Interviewer: The target is an HPr-rel-A system PqqD family peptide chaperone from a Leptospiraceae bacterium.

Target sequence: MSYSYLKNLAFSDSGFLFDPGTGSTYTVNETGLFILNLLKINKEQNEIIQLLLEEYETTKEQAERDFSDLIIQLKSLRLIK

Starting antibody Fv, numbered sequentially along each chain: VH: DVQLQESGPSLVKPSQTLSLTCSVTGDSVTSGVWSWIRKFPGNRLEYMGYVYQEGDTTYNPSLKSRISITRDTSKNQYYLDLNSVTTEDTATYYCANKAGRYWGQGTLVTVSA VL: DIVLTQSPATLSVTPGNSVSLSCRASQSVIYFLHWYQQKSHESPRLLIKAAKTLMSGIPSRFSGSGSGTDFTLSINSVETEDFGMYFCQQVIELPSTFGGGTKLEIK

Here is the predicted structure of the unmutated complex.
């Protein structure tokens, strides 16, 4: 899974994303922004899940679901392959 | 409401094992991440490690040969065992959860002959 | 390990004045930086997560700013209850690490 295109996005700390290549905008919630910033610096899924567990009131299963849901959404938006 | 409380000895001799208990109320130790942090004299904080949902652990590499974090889900407690202590392990030990939102009161452990 | 350097080590202030506390990281932590307050004989209290997000129940005179390597905790109009130690913590790299702290004391 390549996340290199995410480096082209402009991120705000409020979860607003802008793609200057397409002019498109997107929004993500707080956990989505957390995951995206870690994907952008090439953290692996297991490491991201551990960091979510340290930072949020969540379970391993919910963190894995949140990660999966974000990946599906990014694929549907063609921001990853 | 989540509450954490440390218990254990306040004095441990060098080369012995430091053993502490964190008692948790208001949440299950099978849910989330349950940590140990210590504060040395001089106000230096060190993240020691944690245990989470299936008993998996992550330890600070500086401690990994000496540290064990375990839990007892029937008592809703989790534990710190730190082997082969020296006077450099003298610190206030805290249990904590949920990215530092909930902390115990801390317990001072002195390592002295 | 990521080293967090807090300055000054001690900050003396008269109540009613405003202060800024610095935390600098040895490498970028993006915004994965938390601030804690610890008063005498108390456990640490999480004030701000993710550089800028004020925790529920924390007075609005506290605010956080910065990203990357340079972070600031600001206290507008310091009150007598604010004296104590302040720590930053990075949460981007395992193991998490803390700064050496800033002591806020009465001038």
């Amino acid at each position: 899974m390549s996340y290199s295109y995410l480096k082209n996005l402009a991120f705000s700390d409020s979860g607003f994303l802008f793609d200057p290549g397409t002019g498109s905008t997107y929004t993500v919630n707080e956990t989505g922004l957390f995951i995206l910033n870690l994907l952008k610096i090439n953290k692996e899924q297991n490491e991201i899940i551990q960091l979510l567990l340290e930072e949020y009131e969540t379970t391993k299963e919910q963190a894995e679901r949140d990660f999966s849901d974000l990946i599906i959404q990014l694929k549907s938006l063609r921001l990853i392959k | 409401d989540v509450q954490l409380q440390e218990s254990g000895p306040s004095l441990v001799k060098p080369s012995q094992t430091l053993s502490l208990t964190c008692s948790v109320t208001g949440d299950s130790v099978t849910s989330g991440v349950w940590s140990w942090i210590r504060k040395f004299p001089g106000n230096r904080l060190e993240y020691m490690g944690y245990v989470y949902q299936e008993g998996d652990t992550t330890y600070n590499p500086s401690l990994k040969s000496r540290i064990s974090i375990t839990r007892d889900t029937s008592k809703n407690q989790y534990y710190l065992d730190l082997n082969s202590v020296t006077t450099e392990d003298t610190a206030t030990y805290y249990c904590a959860n949920k990215a530092g939102r909930y902390w115990g009161q801390g317990t001072l452990v002195t390592v002295s002959a | 390990d990521i080293v967090l350097t807090q300055s000054p080590a001690t900050l003396s202030v008269t109540p009613g004045n405003s202060v800024s506390l610095s935390c600098r990281a040895s490498q970028s932590v993006i915004y994965f930086l938390h601030w804690y307050q610890q008063k005498s004989h108390e456990s640490p209290r999480l004030l701000i997560k993710a550089a800028k997000t004020l925790m529920s129940g924390i007075p609005s005179r506290f605010s956080g700013s910065g990203s990357g390597t340079d972070f600031t905790l600001s206290i507008n109009s310091v009150e007598t209850e604010d004296f104590g130690m302040y720590f930053c913590q990075q949460v981007i790299e395992l193991p998490s690490t803390f700064g050496g702290g800033t002591k806020l004391e009465i001038k």

All structures and binding effects here are model predictions, so experiments might show something different.

Is light-chain Y31L a gain or a loss for binding?

Designer: A predicted loss. Leucine replaces the aromatic ring and hydroxyl of this CDR-L1 tyrosine with a smaller aliphatic group. Neither design can be placed reliably on the target, so contacts cannot explain the difference. The starting design remains the running best.

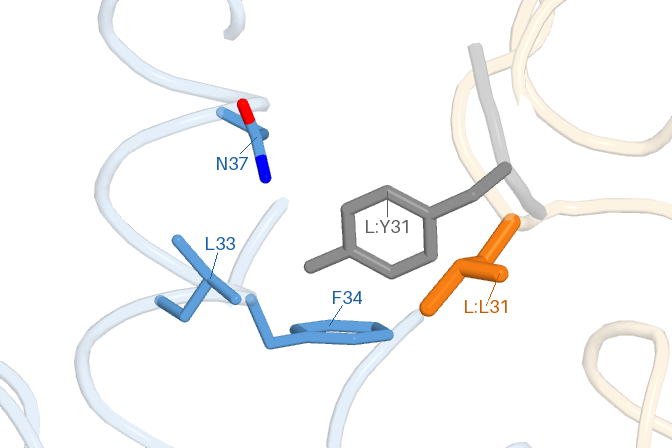
Light-chain Y31L, with the old side chain in gray, the new one in orange, and target L33, F34 and N37 in blue. Each close-up shows one of several predicted models, with close polar atoms joined by dashes; the description keeps to bonds found in a majority of the models.

Interviewer: Would the light-chain K52S variant lose grip on the target?

Designer: Yes, its grip is expected to loosen. CDR-L2 trades a long, positive side chain for a short, neutral one. Charge or reach may matter, but there is no dependable pose before or after to show it. The lysine stays.

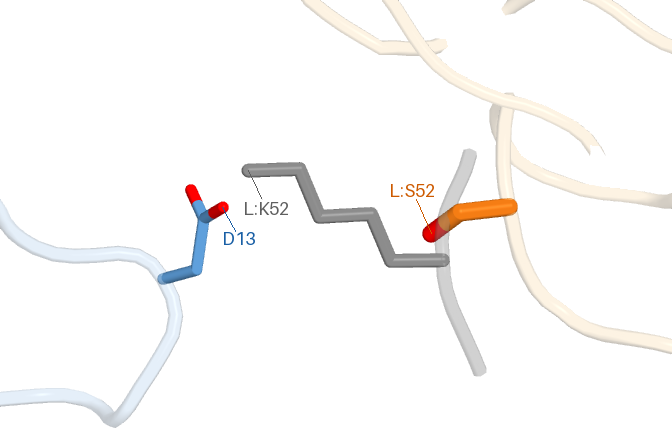
Light-chain K52S with target D13.

Interviewer: Characterise the effect of heavy-chain Q53N together with light-chain E93Q.

Designer: Unfavourable: predicted binding suffers. One mutation shortens an amide side chain in CDR-H2, and the other removes a negative charge from CDR-L3. The pose is still uncertain, and neither mutation can be blamed individually. The pair is set aside.

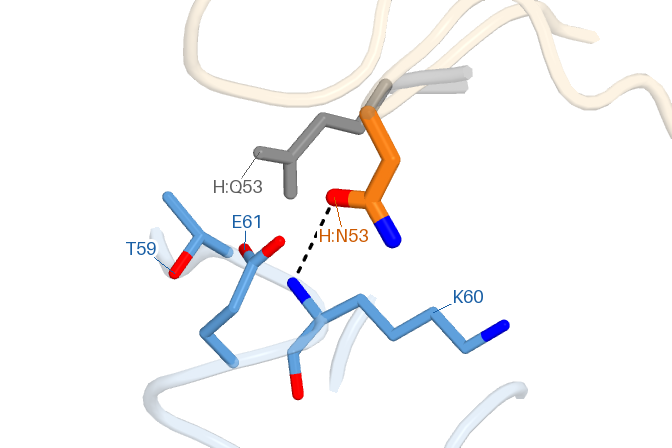
Heavy-chain Q53N with target T59, K60 and E61.

Interviewer: In your view, is light-chain L94N a gain or a loss?

Designer: Seemingly a loss, going by the prediction. A hydrophobic CDR-L3 side chain becomes a polar one of similar size, which could be costlier to bury. Without a settled pose for either design, that is only a guess. Leucine is retained.

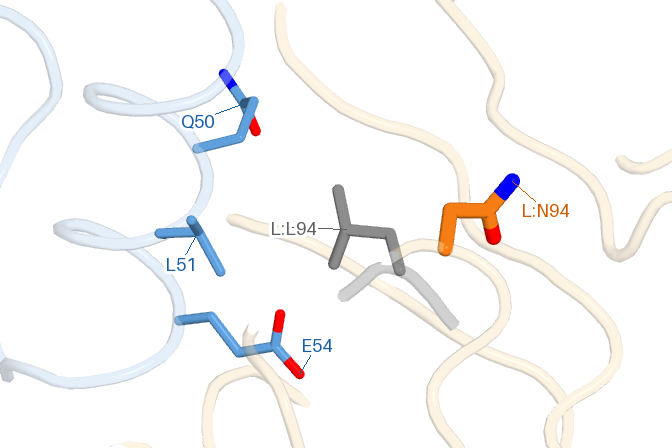
Light-chain L94N with target Q50, L51 and E54.

Interviewer: If light-chain F32M and E93Q were combined, would the antibody lose grip?

Designer: No, its modelled grip tightens, and a credible pose appears where there was none. Light-chain M32, in CDR-L1, rests against target F34 and L38, while light-chain Q93 only grazes target K43 and L51. Flexible methionine may fit that hydrophobic helix face better than a rigid phenylalanine ring, though this variant does not separate the mutations. Both enter the running best.

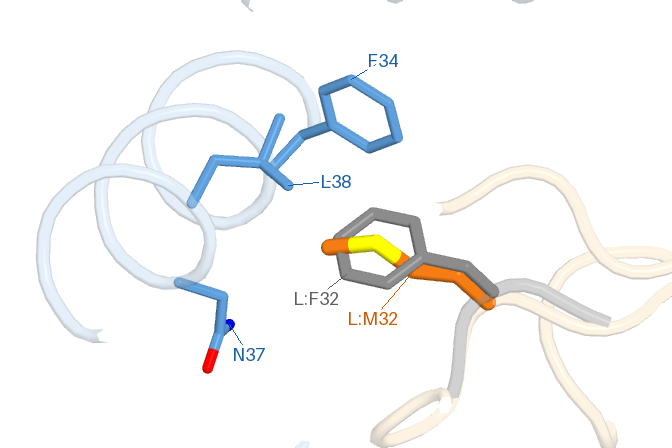
Light-chain F32M with target F34, N37 and L38.

Interviewer: How would you characterise heavy-chain Q53R with A99L?

Designer: Unfavourable: computed binding suffers. In the running best, heavy-chain Q53 lies against target K60 and hydrogen-bonds to target E61. Heavy-chain A99, in CDR-H3, touches target E55 and shares a backbone-to-backbone hydrogen bond with target E54. The variant has no reliable pose. Arginine might be repelled by target K60, or leucine might crowd the close backbone approach. Neither is kept.

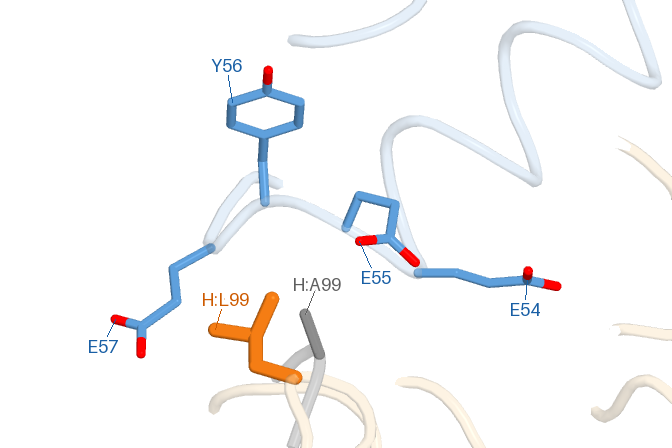
Heavy-chain A99L with target E54, E55, Y56 and E57.

Interviewer: Is heavy-chain Y52D a gain or a loss?

Designer: A large predicted loss. This CDR-H2 tyrosine hydrogen-bonds to target Q50 and leans on target L53, and with aspartate the pose becomes uncertain. A short carboxylate probably cannot cover the leucine as a ring does, and it brings negative charge toward an already acidic helix. Tyrosine stays.

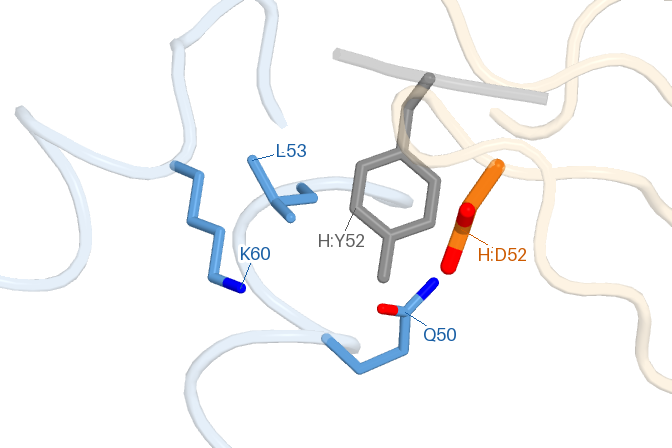
Heavy-chain Y52D with target Q50, L53 and K60.

Interviewer: Would light-chain I92A loosen the grip?

Designer: Yes, the predicted grip loosens greatly. This CDR-L3 isoleucine sits against target I41, and the alanine variant cannot be placed with confidence. A lone methyl group presumably falls short of that hydrophobic partner, so being nonpolar seems insufficient without the size. The running best is unchanged.

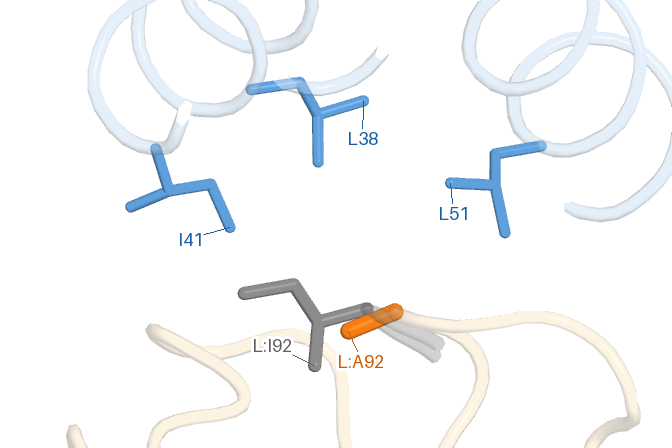
Light-chain I92A with target L38, I41 and L51.

Interviewer: Characterise the effect of heavy-chain Y102G.

Designer: Favourable: modelled binding improves. The tyrosine, at the end of CDR-H3, only brushes target E57, and glycine makes no consistent contact, so the contacts do not explain the gain. Glycine may let the loop settle differently. The mutation is carried forward.

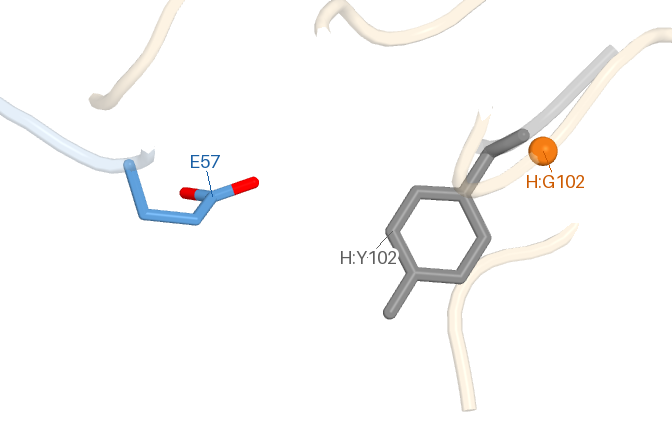
Heavy-chain Y102G with target E57.

Interviewer: Does heavy-chain G100K come out as a gain or a loss?

Designer: A predicted gain. The CDR-H3 glycine has no lasting contact, whereas lysine lies along target E57 and forms a salt bridge with it. Elsewhere, heavy-chain Y50 gains a hydrogen bond to target E54, and heavy-chain K98 a salt bridge with target E55. Positive charge plausibly suits this run of glutamates, although the neighbouring adjustments may contribute too. This becomes the running best.

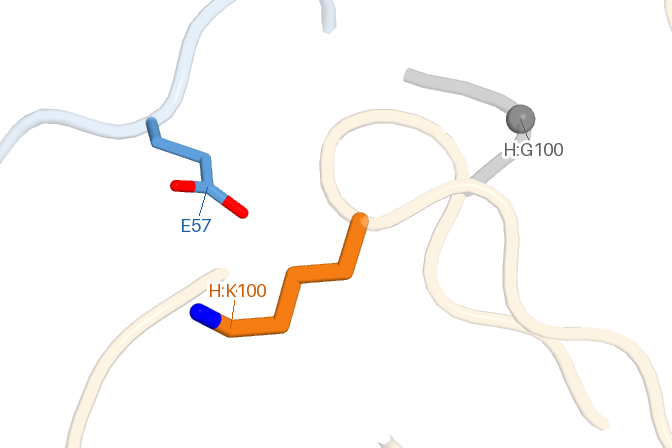
Heavy-chain G100K with target E57, the old binder laid onto the new pose.

Interviewer: If the light-chain V91D variant were made, would it lose grip?

Designer: Yes, its grip is expected to loosen sharply. The CDR-L3 valine nestles against target E55, and with aspartate no trustworthy pose remains. The likely trouble is a carboxylate pressed against a glutamate, where like charges repel and may also lose access to water. Valine stays.

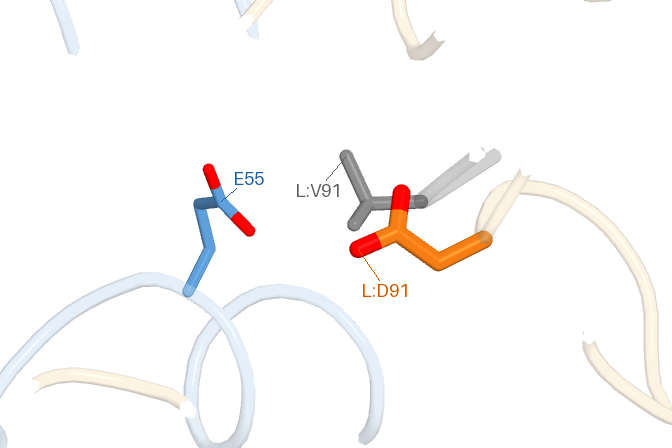
Light-chain V91D with target E55.

Interviewer: What is the effect of light-chain Y31D on binding?

Designer: Unfavourable: predicted binding suffers. Tyrosine rests on target N37, while aspartate gives up that contact and sits near the like charge of target D13. Repulsion may contribute, but neutral leucine also fares worse here in the starting design, so losing the tyrosine ring or hydroxyl is the more general inference. The mutation is dropped.

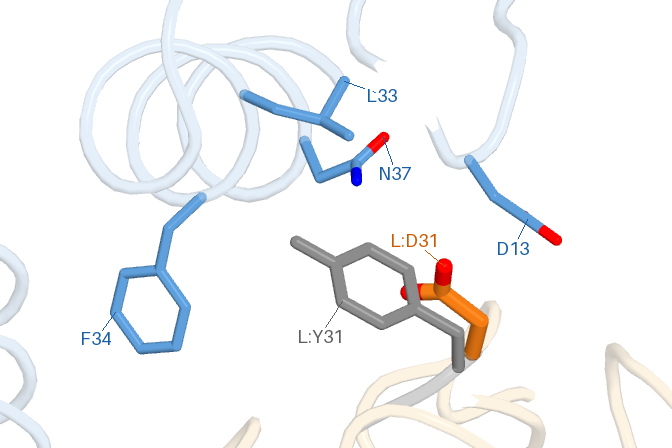
Light-chain Y31D with target D13, L33, F34 and N37.

Interviewer: Is heavy-chain Y52W with A99G a gain or a loss?

Designer: Seemingly neither; the prediction is a wash. Tryptophan keeps the tyrosine's contact with target L53 and also covers target Q50. Glycine exchanges alanine's packing against target Y56 and E57 for a backbone hydrogen bond with target E54.

Around them, heavy-chain Y47 replaces heavy-chain Y50 in bonding to target E54. Heavy-chain T58 loses its hydrogen bond to target Q50, and light-chain V91 its contact with target E55. Heavy-chain D27 and E54 also approach the like charges of target E57 and E61, respectively. These changes may cancel out, and the running best stands.

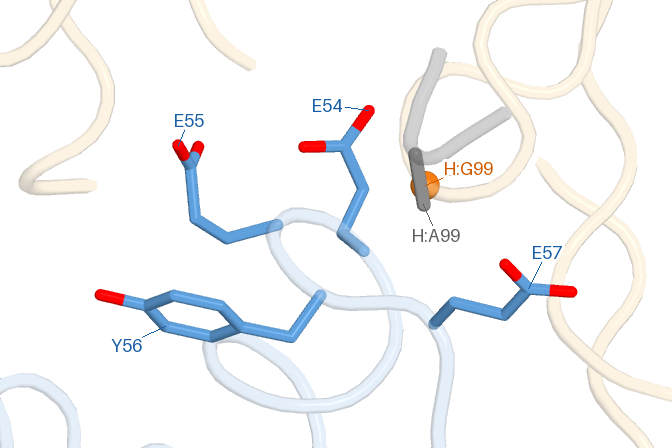
Heavy-chain A99G with target E54, E55, Y56 and E57.

Interviewer: Would a variant with light-chain H34N and K49E lose grip?

Designer: Yes, its computed grip loosens. In CDR-L1, asparagine preserves the histidine's hydrogen bond to target E55. The framework mutation, however, turns a salt bridge with target E30 into a meeting of negative charges. Heavy-chain Y50 also loses its hydrogen bond to target E54. The charge reversal is a plausible cause, but it is not examined alone. Both mutations are left out.

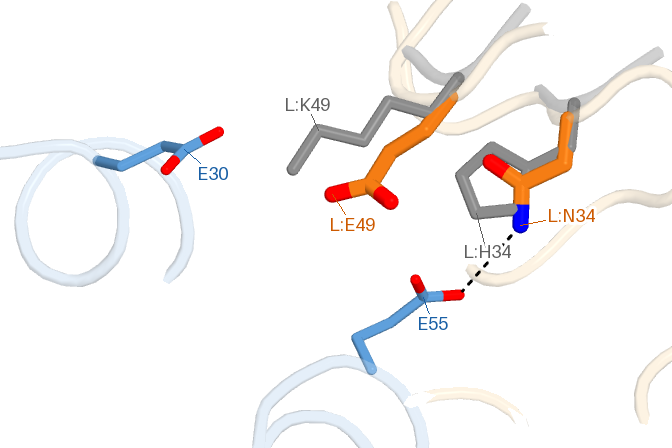
Light-chain K49E and H34N with target E30 and E55.

Interviewer: Characterise the effect of light-chain I30V.

Designer: Unfavourable: binding is predicted to weaken. The CDR-L1 isoleucine lies against target N37, which valine, a carbon smaller, hardly reaches. Even a conservative mutation can apparently matter when a contact depends on length. Isoleucine is kept.

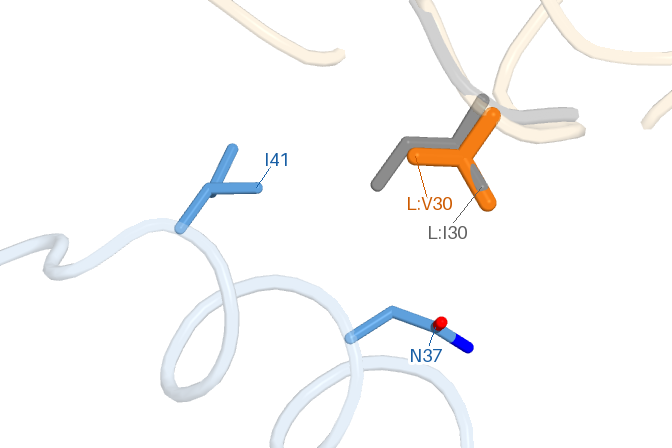
Light-chain I30V with target N37 and I41.

Interviewer: Is light-chain Q93E, which restores the starting residue, a gain or a loss?

Designer: Neither, as predicted binding is about the same. Glutamine skims target K43, E47 and L51. Glutamate forms a salt bridge with target K43, but light-chain I92 loses its backbone hydrogen bond to that lysine, perhaps an even trade. This also suggests that light-chain F32M supplies most of the earlier paired gain, although the background now differs. Glutamine stays.

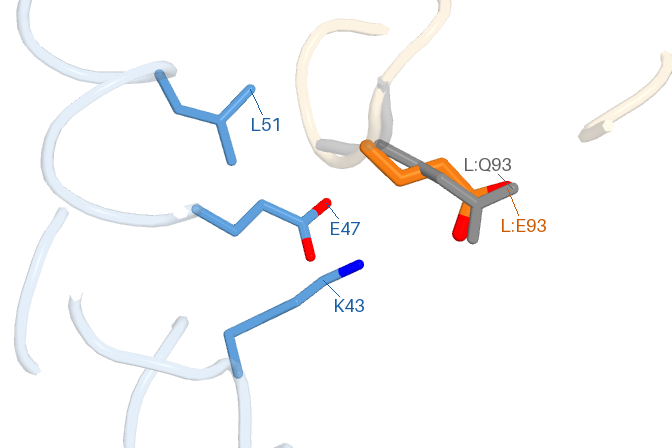
Light-chain Q93E with target K43, E47 and L51.

Interviewer: Would heavy-chain A99P with light-chain P95I loosen the grip?

Designer: No, the predicted grip tightens, and both are kept. Heavy-chain A99 contacts target Y56 and E57, and proline retains only the latter. Light-chain position 95, in CDR-L3, has no persistent contact before or after.

Heavy-chain K98 now lies against target E54, and heavy-chain R101 gains a salt bridge with target E55. Meanwhile, heavy-chain K100 loses its bridge to target E57, and light-chain Y31 its contact with target N37. Proline restricts the backbone, so adding it to one loop and removing it from another may reposition their neighbours. Neither mutation can take the credit alone.

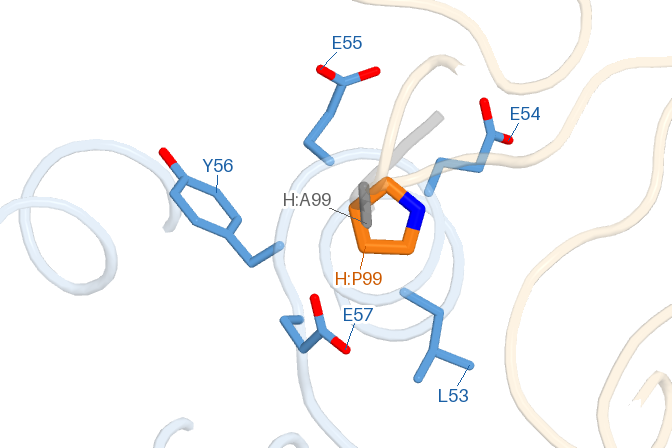
Heavy-chain A99P with target L53, E54, E55, Y56 and E57.

Interviewer: Which design is best overall?

Designer: That variant, which has a confidently modelled interface and is predicted to bind far better than the start. It carries heavy-chain A99P, G100K and Y102G, and light-chain F32M, E93Q and P95I.

Final sequence: VH: DVQLQESGPSLVKPSQTLSLTCSVTGDSVTSGVWSWIRKFPGNRLEYMGYVYQEGDTTYNPSLKSRISITRDTSKNQYYLDLNSVTTEDTATYYCANKPKRGWGQGTLVTVSA VL: DIVLTQSPATLSVTPGNSVSLSCRASQSVIYMLHWYQQKSHESPRLLIKAAKTLMSGIPSRFSGSGSGTDFTLSINSVETEDFGMYFCQQVIQLISTFGGGTKLEIK

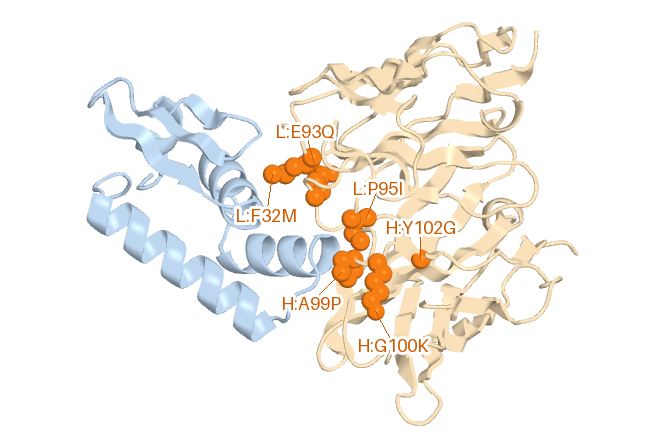
The whole final complex, with the target pale blue, the binder pale orange, and side chains that differ from the start as orange spheres.

Interviewer: What does this target want from a binder?

Designer: The predictions favour sizeable hydrophobic and aromatic side chains against its helices. Light-chain M32 meets target F34 and L38, light-chain I92 meets target I41, and light-chain I30 reaches target N37. Light-chain Y31 rests on target L33 and hydrogen-bonds to the backbone of target F34. Light-chain L94 spans target E47, Q50 and L51, while heavy-chain Y52 covers target Q50 and L53.

They also favour positive charges and hydrogen-bond donors facing its acids. Heavy-chain K98, R101 and Y50, with light-chain H34, gather around target E54 and E55. Light-chain K49 pairs with target E30, and light-chain K52 with target D13. Loop shape seems to count as well, since heavy-chain G102 helps without a steady contact. Light-chain position 93 accepts either glutamine or glutamate.

The predictions argue against aspartate at heavy-chain 52 or light-chain 31 and 91, and, less certainly, glutamate at light-chain 49. They likewise discourage shrinking light-chain I30, Y31 or I92, swapping light-chain K52 for serine, or putting polar asparagine in place of light-chain L94.